Designing an antibody Fv against a lactococcin 972 family bacteriocin

Let's begin with an arginine. It sits on a strand of our target, a lactococcin 972 family bacteriocin from Lactobacillus, and brings a long, positive side chain to a site rich in tyrosines, serines and threonines. Every structure here is a prediction, and every outcome comes from scoring those predicted interfaces, with nothing measured.

Here is the target: MAATVYAQGGTWDYGVGNTYVWSYYSHNGRTHSASVKGNYSTSSGWTRPGVTARDSATKAWMGNQSSYNVK

And here is the starting Fv: VH: EVQLVQSGAEVKKPGSSVKVSCKASGYTFTDYNINWVRQAPGQGLEWMGEITLLNGDTFYAQKFQGRVTITADKSTSTAYMELSSLRSEDTAVYYCARDLFKRTPPRLFAYWGQGTTVTVSS VL: DIQMTQSPSSLSASVGDRVTITCRISENAGERLAWYQQKPGKAPKLLIYAASLLADGVPSRFSGSGSGTDFTLTISSLQPEDFATYYCQHDYTATVTFGQGTKLEIK

Predicted complex (target, then binder):
């Protein structure tokens, strides 16, 4: 399951495939981040405008989550 | 069959630019990202950057920011990497590579071009 | 910047040997670690992704393990075609980093 949406002025591409849960978020004007929870939780950290924040983890059998944040 | 066919070897002078092409076939070009990786003689692999074909976004390694431009022509299924202000340490084999998975999974280079040797000498 | 260090930098081994190559990463990578094989004059070949998953067509004698900062590639019984250079690779945020490589030579 994958989606691309416009959110808070940026582009958010996220999903769960056969192996990974991912969250990719870009914003041209604001500092931002992408995070996931799969077999473990991880984050891209704060990413400067104009650079896509990219994050992924190996997927869990259930309870996978993708998120983004904007400062 | 997925294939990435690169342009031929180049000999360049310091200060000039090189543009390497990578023609893709055997898949829907816009479904996957293209990355560029180089390897200097006797050295390891060095990632240069990526273009996402879905929306055209580019990402460059900090070392190459300002000198590298990655583009694509969807009508010919061809990606390009241009490196400017060449120096002798830019002598390397340059590879294009396609990701294993569609869209935006982690970068995993499952398919590679044959490599393009660029020699920078005075 | 992420530092990735492979050990050893080179080794000599005989056909049939069990070989272990390690990759240490300066930050927690979870399981986002791949291994590539490269023979002279050829492009790299993806072997392992997600720390332990074999890419299509890769012989079962190859295996990967680890999470966090320490990862290993193991060849259970070395074959003549396995003499090559091996690279680990991690992708973090907007960057890709490779280890410096481990050259595996025939004894």
């Amino acid at each position: 399951m994958a989606a691309t949406v416009y959110a808070q002025g940026g582009t958010w591409d996220y999903g769960v495939g056969n192996t990974y849960v991912w969250s990719y978020y870009s914003h041209n004007g604001r500092t931002h981040s992408a995070s996931v929870k799969g077999n473990y939780s991880t984050s891209s950290g704060w990413t400067r405008p104009g650079v896509t924040a990219r994050d992924s983890a190996t997927k869990a059998w259930m309870g996978n989550q993708s998120s983004y944040n904007v400062k | 069959e997925v294939q990435l066919v690169q342009s031929g070897a180049e000999v360049k002078k310091p200060g000039s630019s090189v543009k390497v092409s990578c023609k893709a076939s055997g898949y829907t070009f816009t479904d996957y990202n293209i990355n560029w990786v180089r390897q200097a003689p006797g050295q390891g692999l060095e990632w240069m950057g990526e273009i996402t074909l879905l929306n055209g976004d580019t990402f460059y390694a900090q070392k190459f920011q300002g000198r590298v431009t990655i583009t694509a022509d969807k009508s010919t299924s061809t990606a390009y990497m241009e490196l400017s202000s060449l120096r002798s340490e830019d002598t390397a084999v340059y590879y294009c590579a396609r990701d294993l998975f569609k869209r935006t999974p982690p970068r995993l280079f499952a398919y590679w071009g044959q490599g393009t040797t660029v020699t920078v000498s005075s | 910047d992420i530092q990735m260090t492979q050990s050893p930098s080179s080794l000599s081994a005989s056909v049939g040997d069990r070989v272990t190559i390690t990759c240490r990463i300066s930050e927690n990578a979870g399981e986002r670690l791949a291994w590539y094989q490269q023979k002279p004059g050829k492009a790299p070949k993806l072997l392992i992704y997600a720390a332990s998953l074999l890419a299509d067509g890769v012989p079962s004698r190859f295996s990967g393990s680890g999470s966090g900062t320490d990862f290993t590639l193991t060849i259970s019984s070395l074959q003549p075609e396995d003499f090559a250079t091996y690279y680990c690779q991690h992708d973090y945020t907007a960057t890709v980093t490779f280890g410096q490589g481990t050259k595996l030579e025939i004894k």

Numbering runs sequentially along each chain, without an antibody scheme, and the binder's residues are labelled heavy or light.

Our arginine is target R54, and it starts out in a salt bridge with heavy E50. Heavy CDR3 lies against target Y20, W22 and Y24, while light CDR1 reaches target D55 and T58. Each trial is compared with the parent sequence, the best design up to that point.

1. We start with heavy E50K, P105S and P106T, and the modelled interface deteriorates sharply. The variant has no reliable pose, so we can reason only from the old contacts. Lysine puts a positive charge where heavy E50 pairs with target R54, and losing both prolines may loosen heavy CDR3.

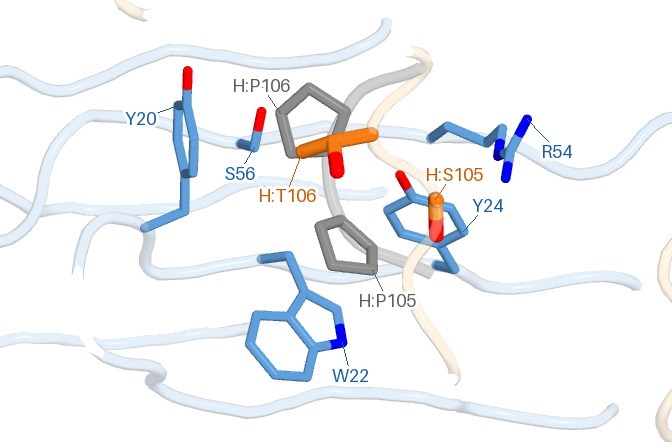
Heavy P105S and P106T are overlaid on the parent pose near target Y20, Y24 and R54, with old side chains gray, new ones orange and target residues blue. These views use one predicted model apiece and draw its polar contacts as dashes; some don't hold up in repeat predictions, and the text doesn't count them.

2. Heavy T104V and P106L, with light T93W, are predicted to be strongly deleterious. The binder cannot be placed with confidence. Valine lacks the hydroxyl with which heavy T104 hydrogen-bonds to target W22, and the other replacements add bulk where the parent touches target Y20, S56 and S44. We cannot separate these effects.

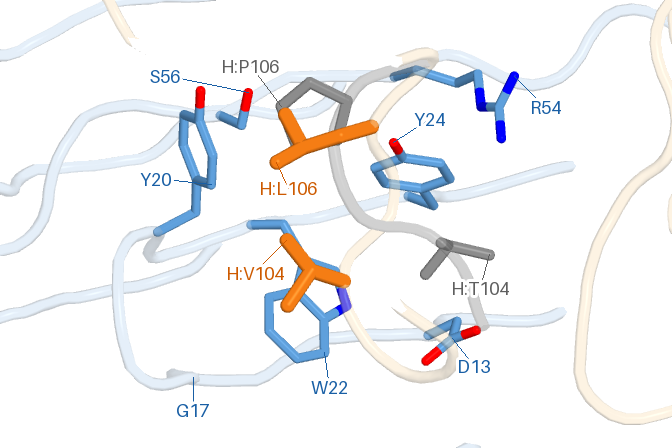
Heavy T104V and P106L are overlaid on the parent pose near target Y20, W22 and Y24.

3. With heavy F101I and T104L and light Y92V, predicted affinity is much lower. Heavy F101 rests against target Y20 in the parent, and isoleucine may be a poor substitute for its flat ring. Light Y92 only grazes target S43. Without a dependable pose, the cause stays open.

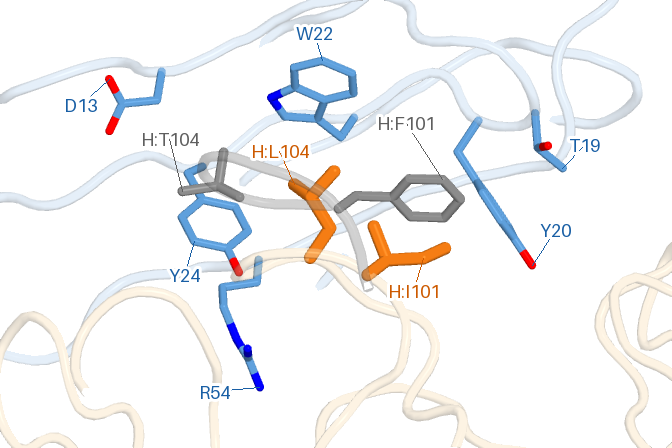
Heavy T104L and F101I are shown with target Y20, W22 and Y24.

4. Next come heavy D57P, F101M and L108I with light R32N, and the modelled interface deteriorates badly. No convincing pose emerges. Both heavy F101 and L108 lean on target Y20 in the parent, and neutral asparagine cannot reproduce the salt bridge from light R32 to target D55.

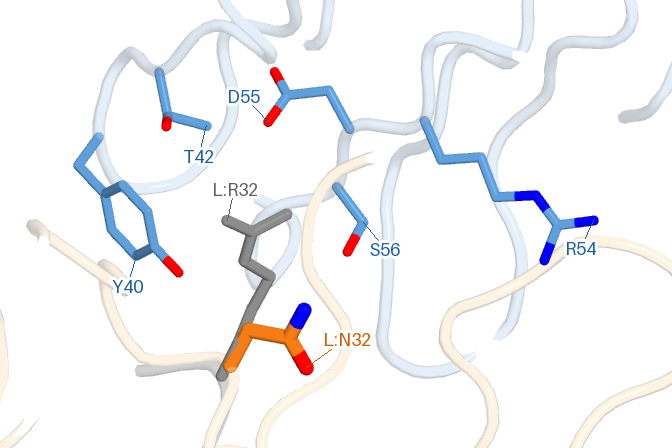
Light R32N is shown with target T42, D55 and S56.

5. Light E31I, R32Q and Y49N give much lower predicted affinity. The new contacts are uncertain, but isoleucine cannot keep the hydrogen bond from light E31 to target T58. Glutamine, though long and polar, offers target D55 no opposite charge.

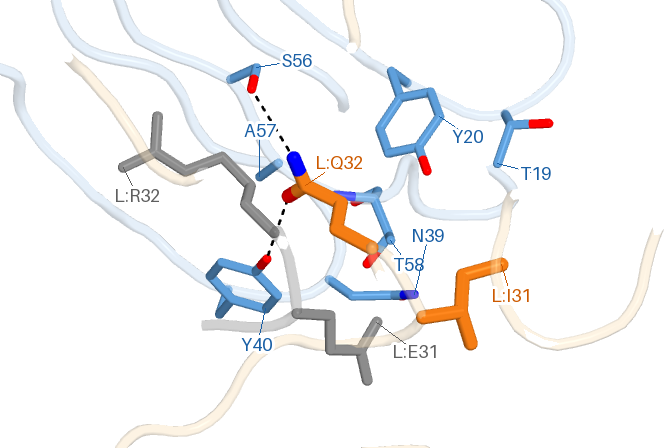
Light R32Q and E31I are shown with target Y40, S56 and T58.

6. The combination of heavy P106E, light R32Y and light A50T is predicted to be highly deleterious. It yields no trustworthy pose. The partner of target D55 is gone, and an acid replaces the proline lying against target Y20 and S56, where a charge could be costly to bury.

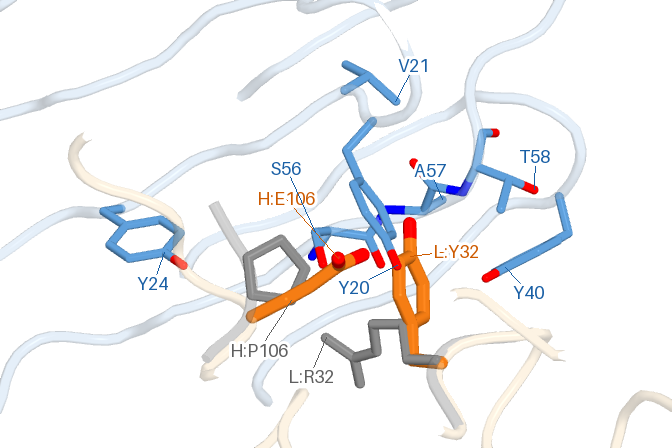
Light R32Y and heavy P106E are overlaid on the parent pose near target Y20, Y40 and S56.

7. Now take heavy F59Y and R107Y with light E31L and R32A. Predicted affinity is far lower, and the placement is unresolved. Removing heavy R107 takes a like charge away from target R54, but any benefit may be swamped by losing the light chain's polar links to target D55 and T58.

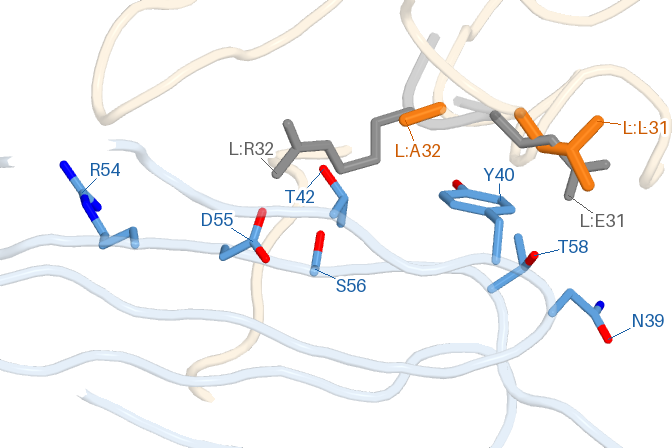
Light E31L and R32A are shown with target Y40, D55 and T58.

8. Heavy D57N and P106I with light A94V are predicted to be deleterious. No firm pose is found. In the parent, heavy D57 merely brushes target T52 and light A94 has no stable contact, so suspicion falls on heavy P106. Isoleucine keeps its hydrophobicity but not its constraint on the backbone.

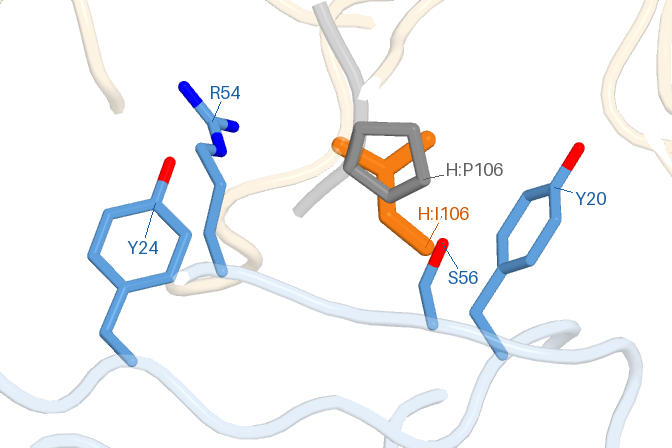
Heavy P106I is shown with target Y20, Y24, R54 and S56.

9. When we make heavy T104M and L108Y and light A50T, the modelled interface deteriorates severely. All three side chains grow, at positions facing target Y20, W22 or Y24. Crowding is plausible, though we have no reliable pose to confirm it.

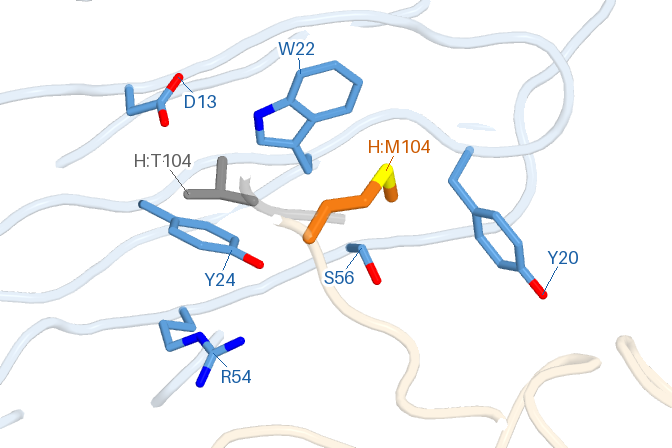
Heavy T104M is shown with target Y20, W22 and Y24.

10. For heavy N33D and L108W with light R32Y, predicted affinity is much lower. Aspartate might attract nearby target R54, but the variant has no settled pose. It also gives up the salt bridge to target D55 and puts a bulky indole where leucine meets target Y20.

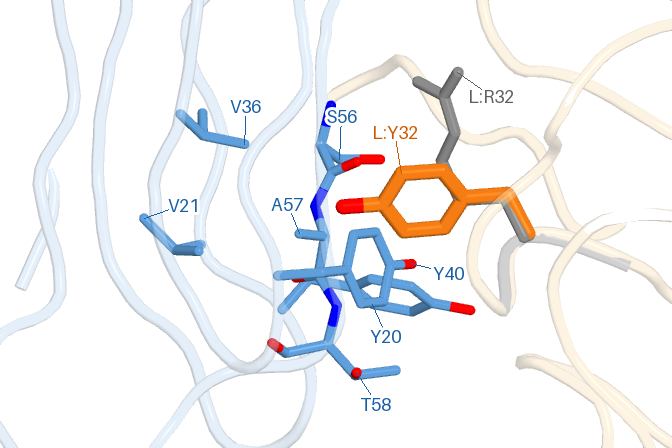
Light R32Y is overlaid on the parent pose near target Y40, S56 and T58.

11. Heavy N33L and P106M, together with light T93N, are predicted to be strongly deleterious. The binder's position is uncertain. Flexible methionine replaces the rigid proline against target Y20, while the threonine touching target S44 changes too, so no single replacement takes the blame.

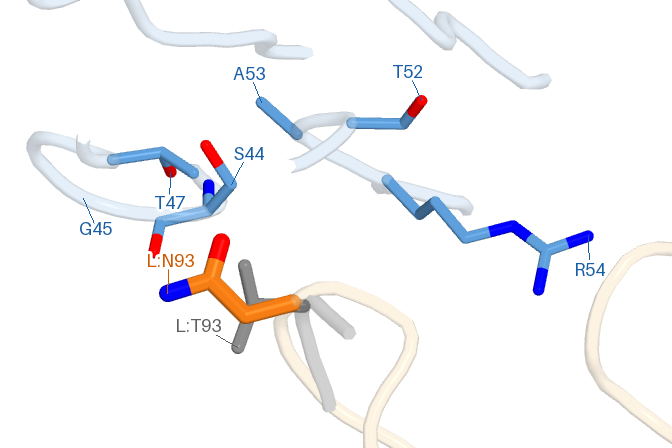
Light T93N is overlaid on the parent pose near target S44, T52 and R54.

12. With heavy N55Y and T104P and light G30Y, the modelled interface improves. Heavy position 55 goes from no stable contact to a tyrosine that hydrogen-bonds to target D13 and lies against it and target Y24. Light Y30 settles onto target Y40 and T42, where glycine hardly reached. Heavy P104 gives up the contacts with target W22 but keeps a backbone hydrogen bond to target Y24, and light E31 loses its packing on target T58. The added aromatic contacts probably outweigh these losses, and this becomes the parent sequence.

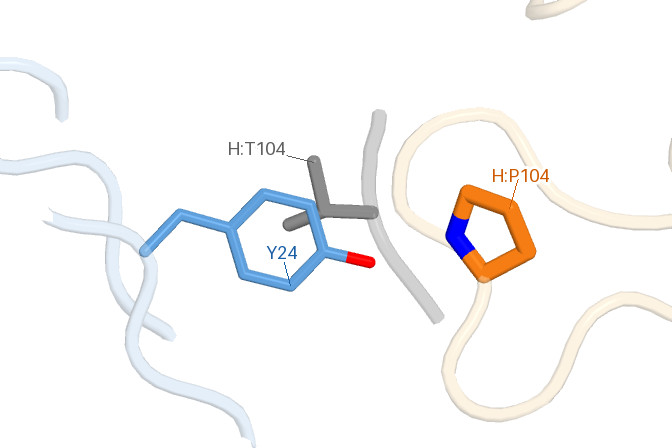
Heavy T104P is shown with target Y24, the old binder overlaid on the new pose.

13. Heavy Y55N, D57V and R107E lower the predicted affinity. Glutamate turns the like-charge encounter with target R54 into a salt bridge. However, asparagine loses the tyrosine's hold on target D13 and Y24, and valine loses the hydrogen bonds that heavy D57 now makes to the side chain and backbone of target T52. The new charge pair apparently cannot compensate, so we keep the parent.

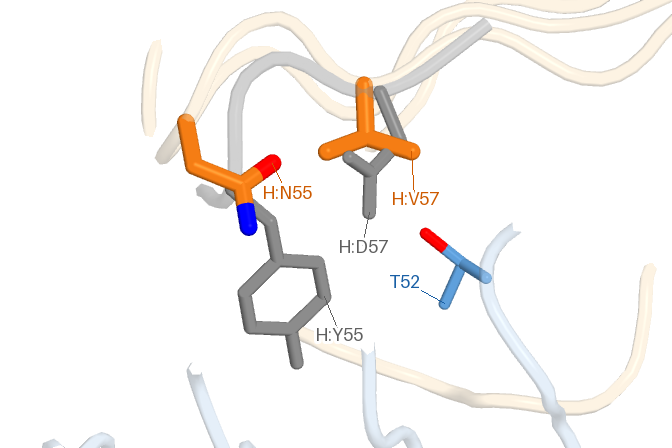
Heavy Y55N and D57V are shown with target T52, the old binder overlaid on the new pose.

14. Light E31D, on its own, is predicted to be beneficial. Glutamate hydrogen-bonds to target T58, whereas aspartate both hydrogen-bonds to and packs against target Y40 and T58. The charge is unchanged, so the shorter side chain presumably fits better. Although heavy Y55 stops packing against target D13, we carry the replacement forward.

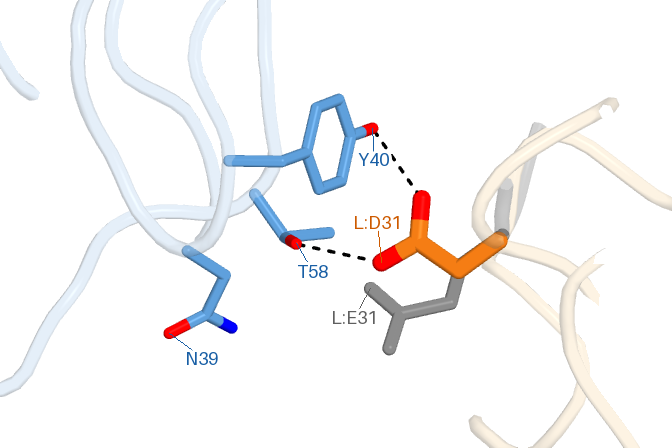
Light E31D is shown with target N39, Y40 and T58.

15. Predicted affinity is higher with heavy L54K, R107H and F109M and light A94N. Histidine, usually neutral, only skims target R54 and likely relieves the repulsion. Light N94 adds a hydrogen bond to that arginine where alanine had no lasting contact. Heavy P106 shifts from target Y20 to R54, and heavy P104 comes to rest on target W22. Heavy K54 and M109 make little or no contact, so their role is unclear. All four enter the parent sequence.

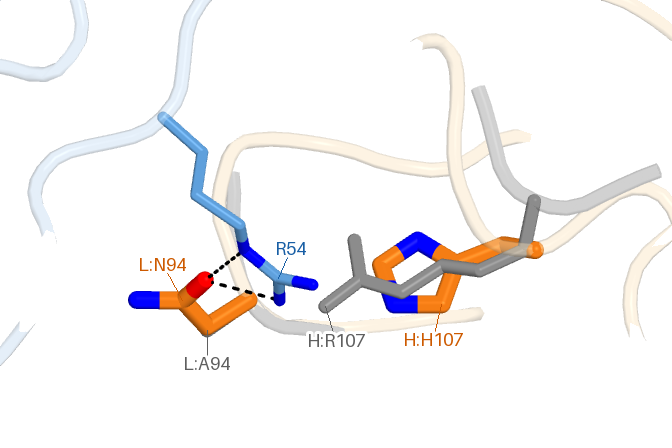
Heavy R107H and light A94N are shown with target R54.

16. Here we make heavy R103M and P104G and light V96A, and the modelled interface improves. Methionine surrenders the salt bridge to target D13 but lies against both target W22 and Y24, which suits its pliable, nonpolar side chain. Glycine trades the proline's packing on target W22 for a backbone hydrogen bond to target Y24. Heavy D57 gains contact with target V51, while light position 96 still makes no stable contact. We carry all three forward.

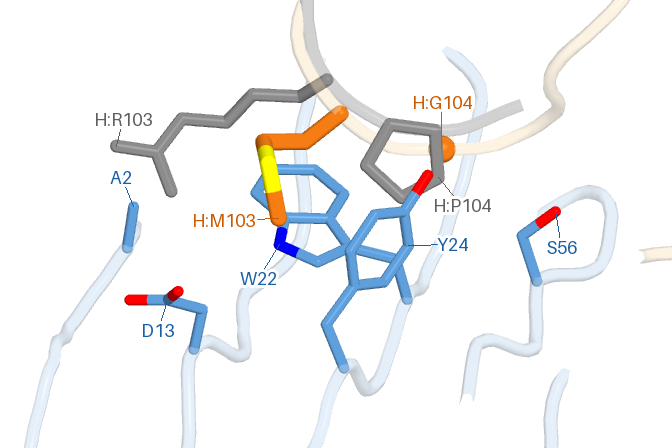
Heavy R103M and P104G are shown with target D13, W22 and Y24.

17. Heavy N33Y, Y55R, F101L and H107F are predicted to be strongly deleterious. Arginine loses the tyrosine's hydrogen bond to target D13 and its packing on target Y24 and T52, only grazing the surface. Heavy L101 still meets target Y20, and the rings at heavy 33 and 107 make only glancing contact. Light R32, though unchanged, loses its links to target T42 and D55, which suggests a disturbance across the interface. The parent stays.

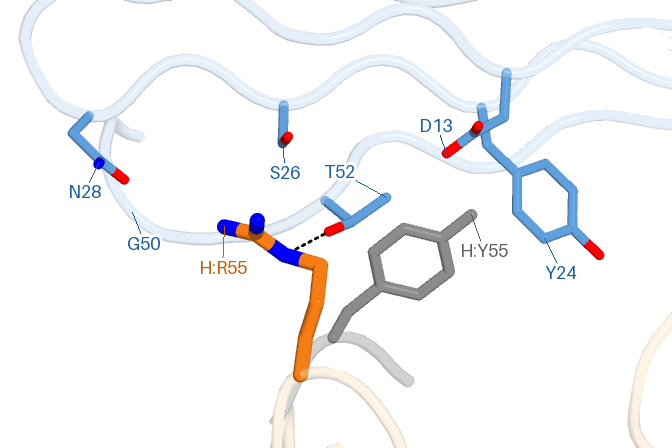
Heavy Y55R is shown with target D13, Y24, S26 and T52.

Our best design is therefore the one from trial 16, with a confidently modelled interface and much higher predicted affinity than the start. It carries heavy L54K, N55Y, R103M, T104G, R107H and F109M, and light G30Y, E31D, A94N and V96A.

Here is its sequence: VH: EVQLVQSGAEVKKPGSSVKVSCKASGYTFTDYNINWVRQAPGQGLEWMGEITLKYGDTFYAQKFQGRVTITADKSTSTAYMELSSLRSEDTAVYYCARDLFKMGPPHLMAYWGQGTTVTVSS VL: DIQMTQSPSSLSASVGDRVTITCRISENAYDRLAWYQQKPGKAPKLLIYAASLLADGVPSRFSGSGSGTDFTLTISSLQPEDFATYYCQHDYTNTATFGQGTKLEIK

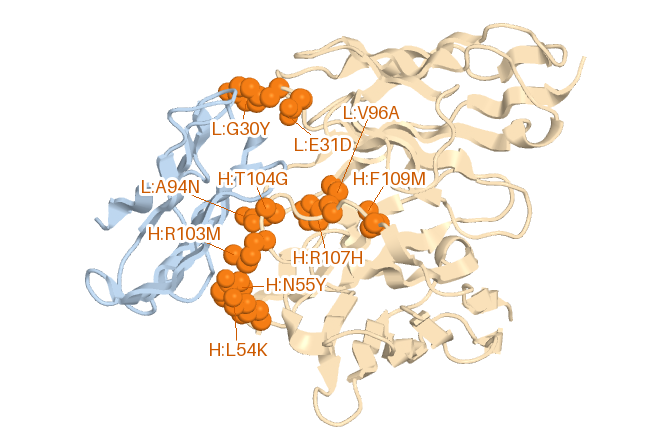
The final complex shows the target in pale blue and the binder in pale orange, with side chains that differ from the start as orange spheres.

So what does this target want? Only light E31D is tested alone, so the rest is inference from groups of replacements. Around target R54, the predictions favor an acid at heavy 50, packing from heavy F59, heavy P106 and light T93, and histidine over arginine at heavy 107. Beside it, target D55 pairs with an arginine at light 32.

On the aromatic patch, they favor rings at heavy 101 and light 49 against target Y20, joined by heavy P105, and methionine at heavy 103 across target W22 and Y24. Heavy 104 seems to need a backbone suited to bonding with target Y24 more than any particular side chain.

Elsewhere, they favor tyrosines at heavy 55 and light 30, reaching target D13 and Y40 respectively, and short acids at heavy 57 and light 31, hydrogen-bonding to target T52 and T58.

The predictions argue against replacing heavy P106, heavy Y55 or light R32, against valine, leucine or methionine at heavy 104, and against hydrophobic side chains at light 31. They also caution against judging by salt bridges alone: in these models, a design can gain one and deteriorate, or lose one and improve.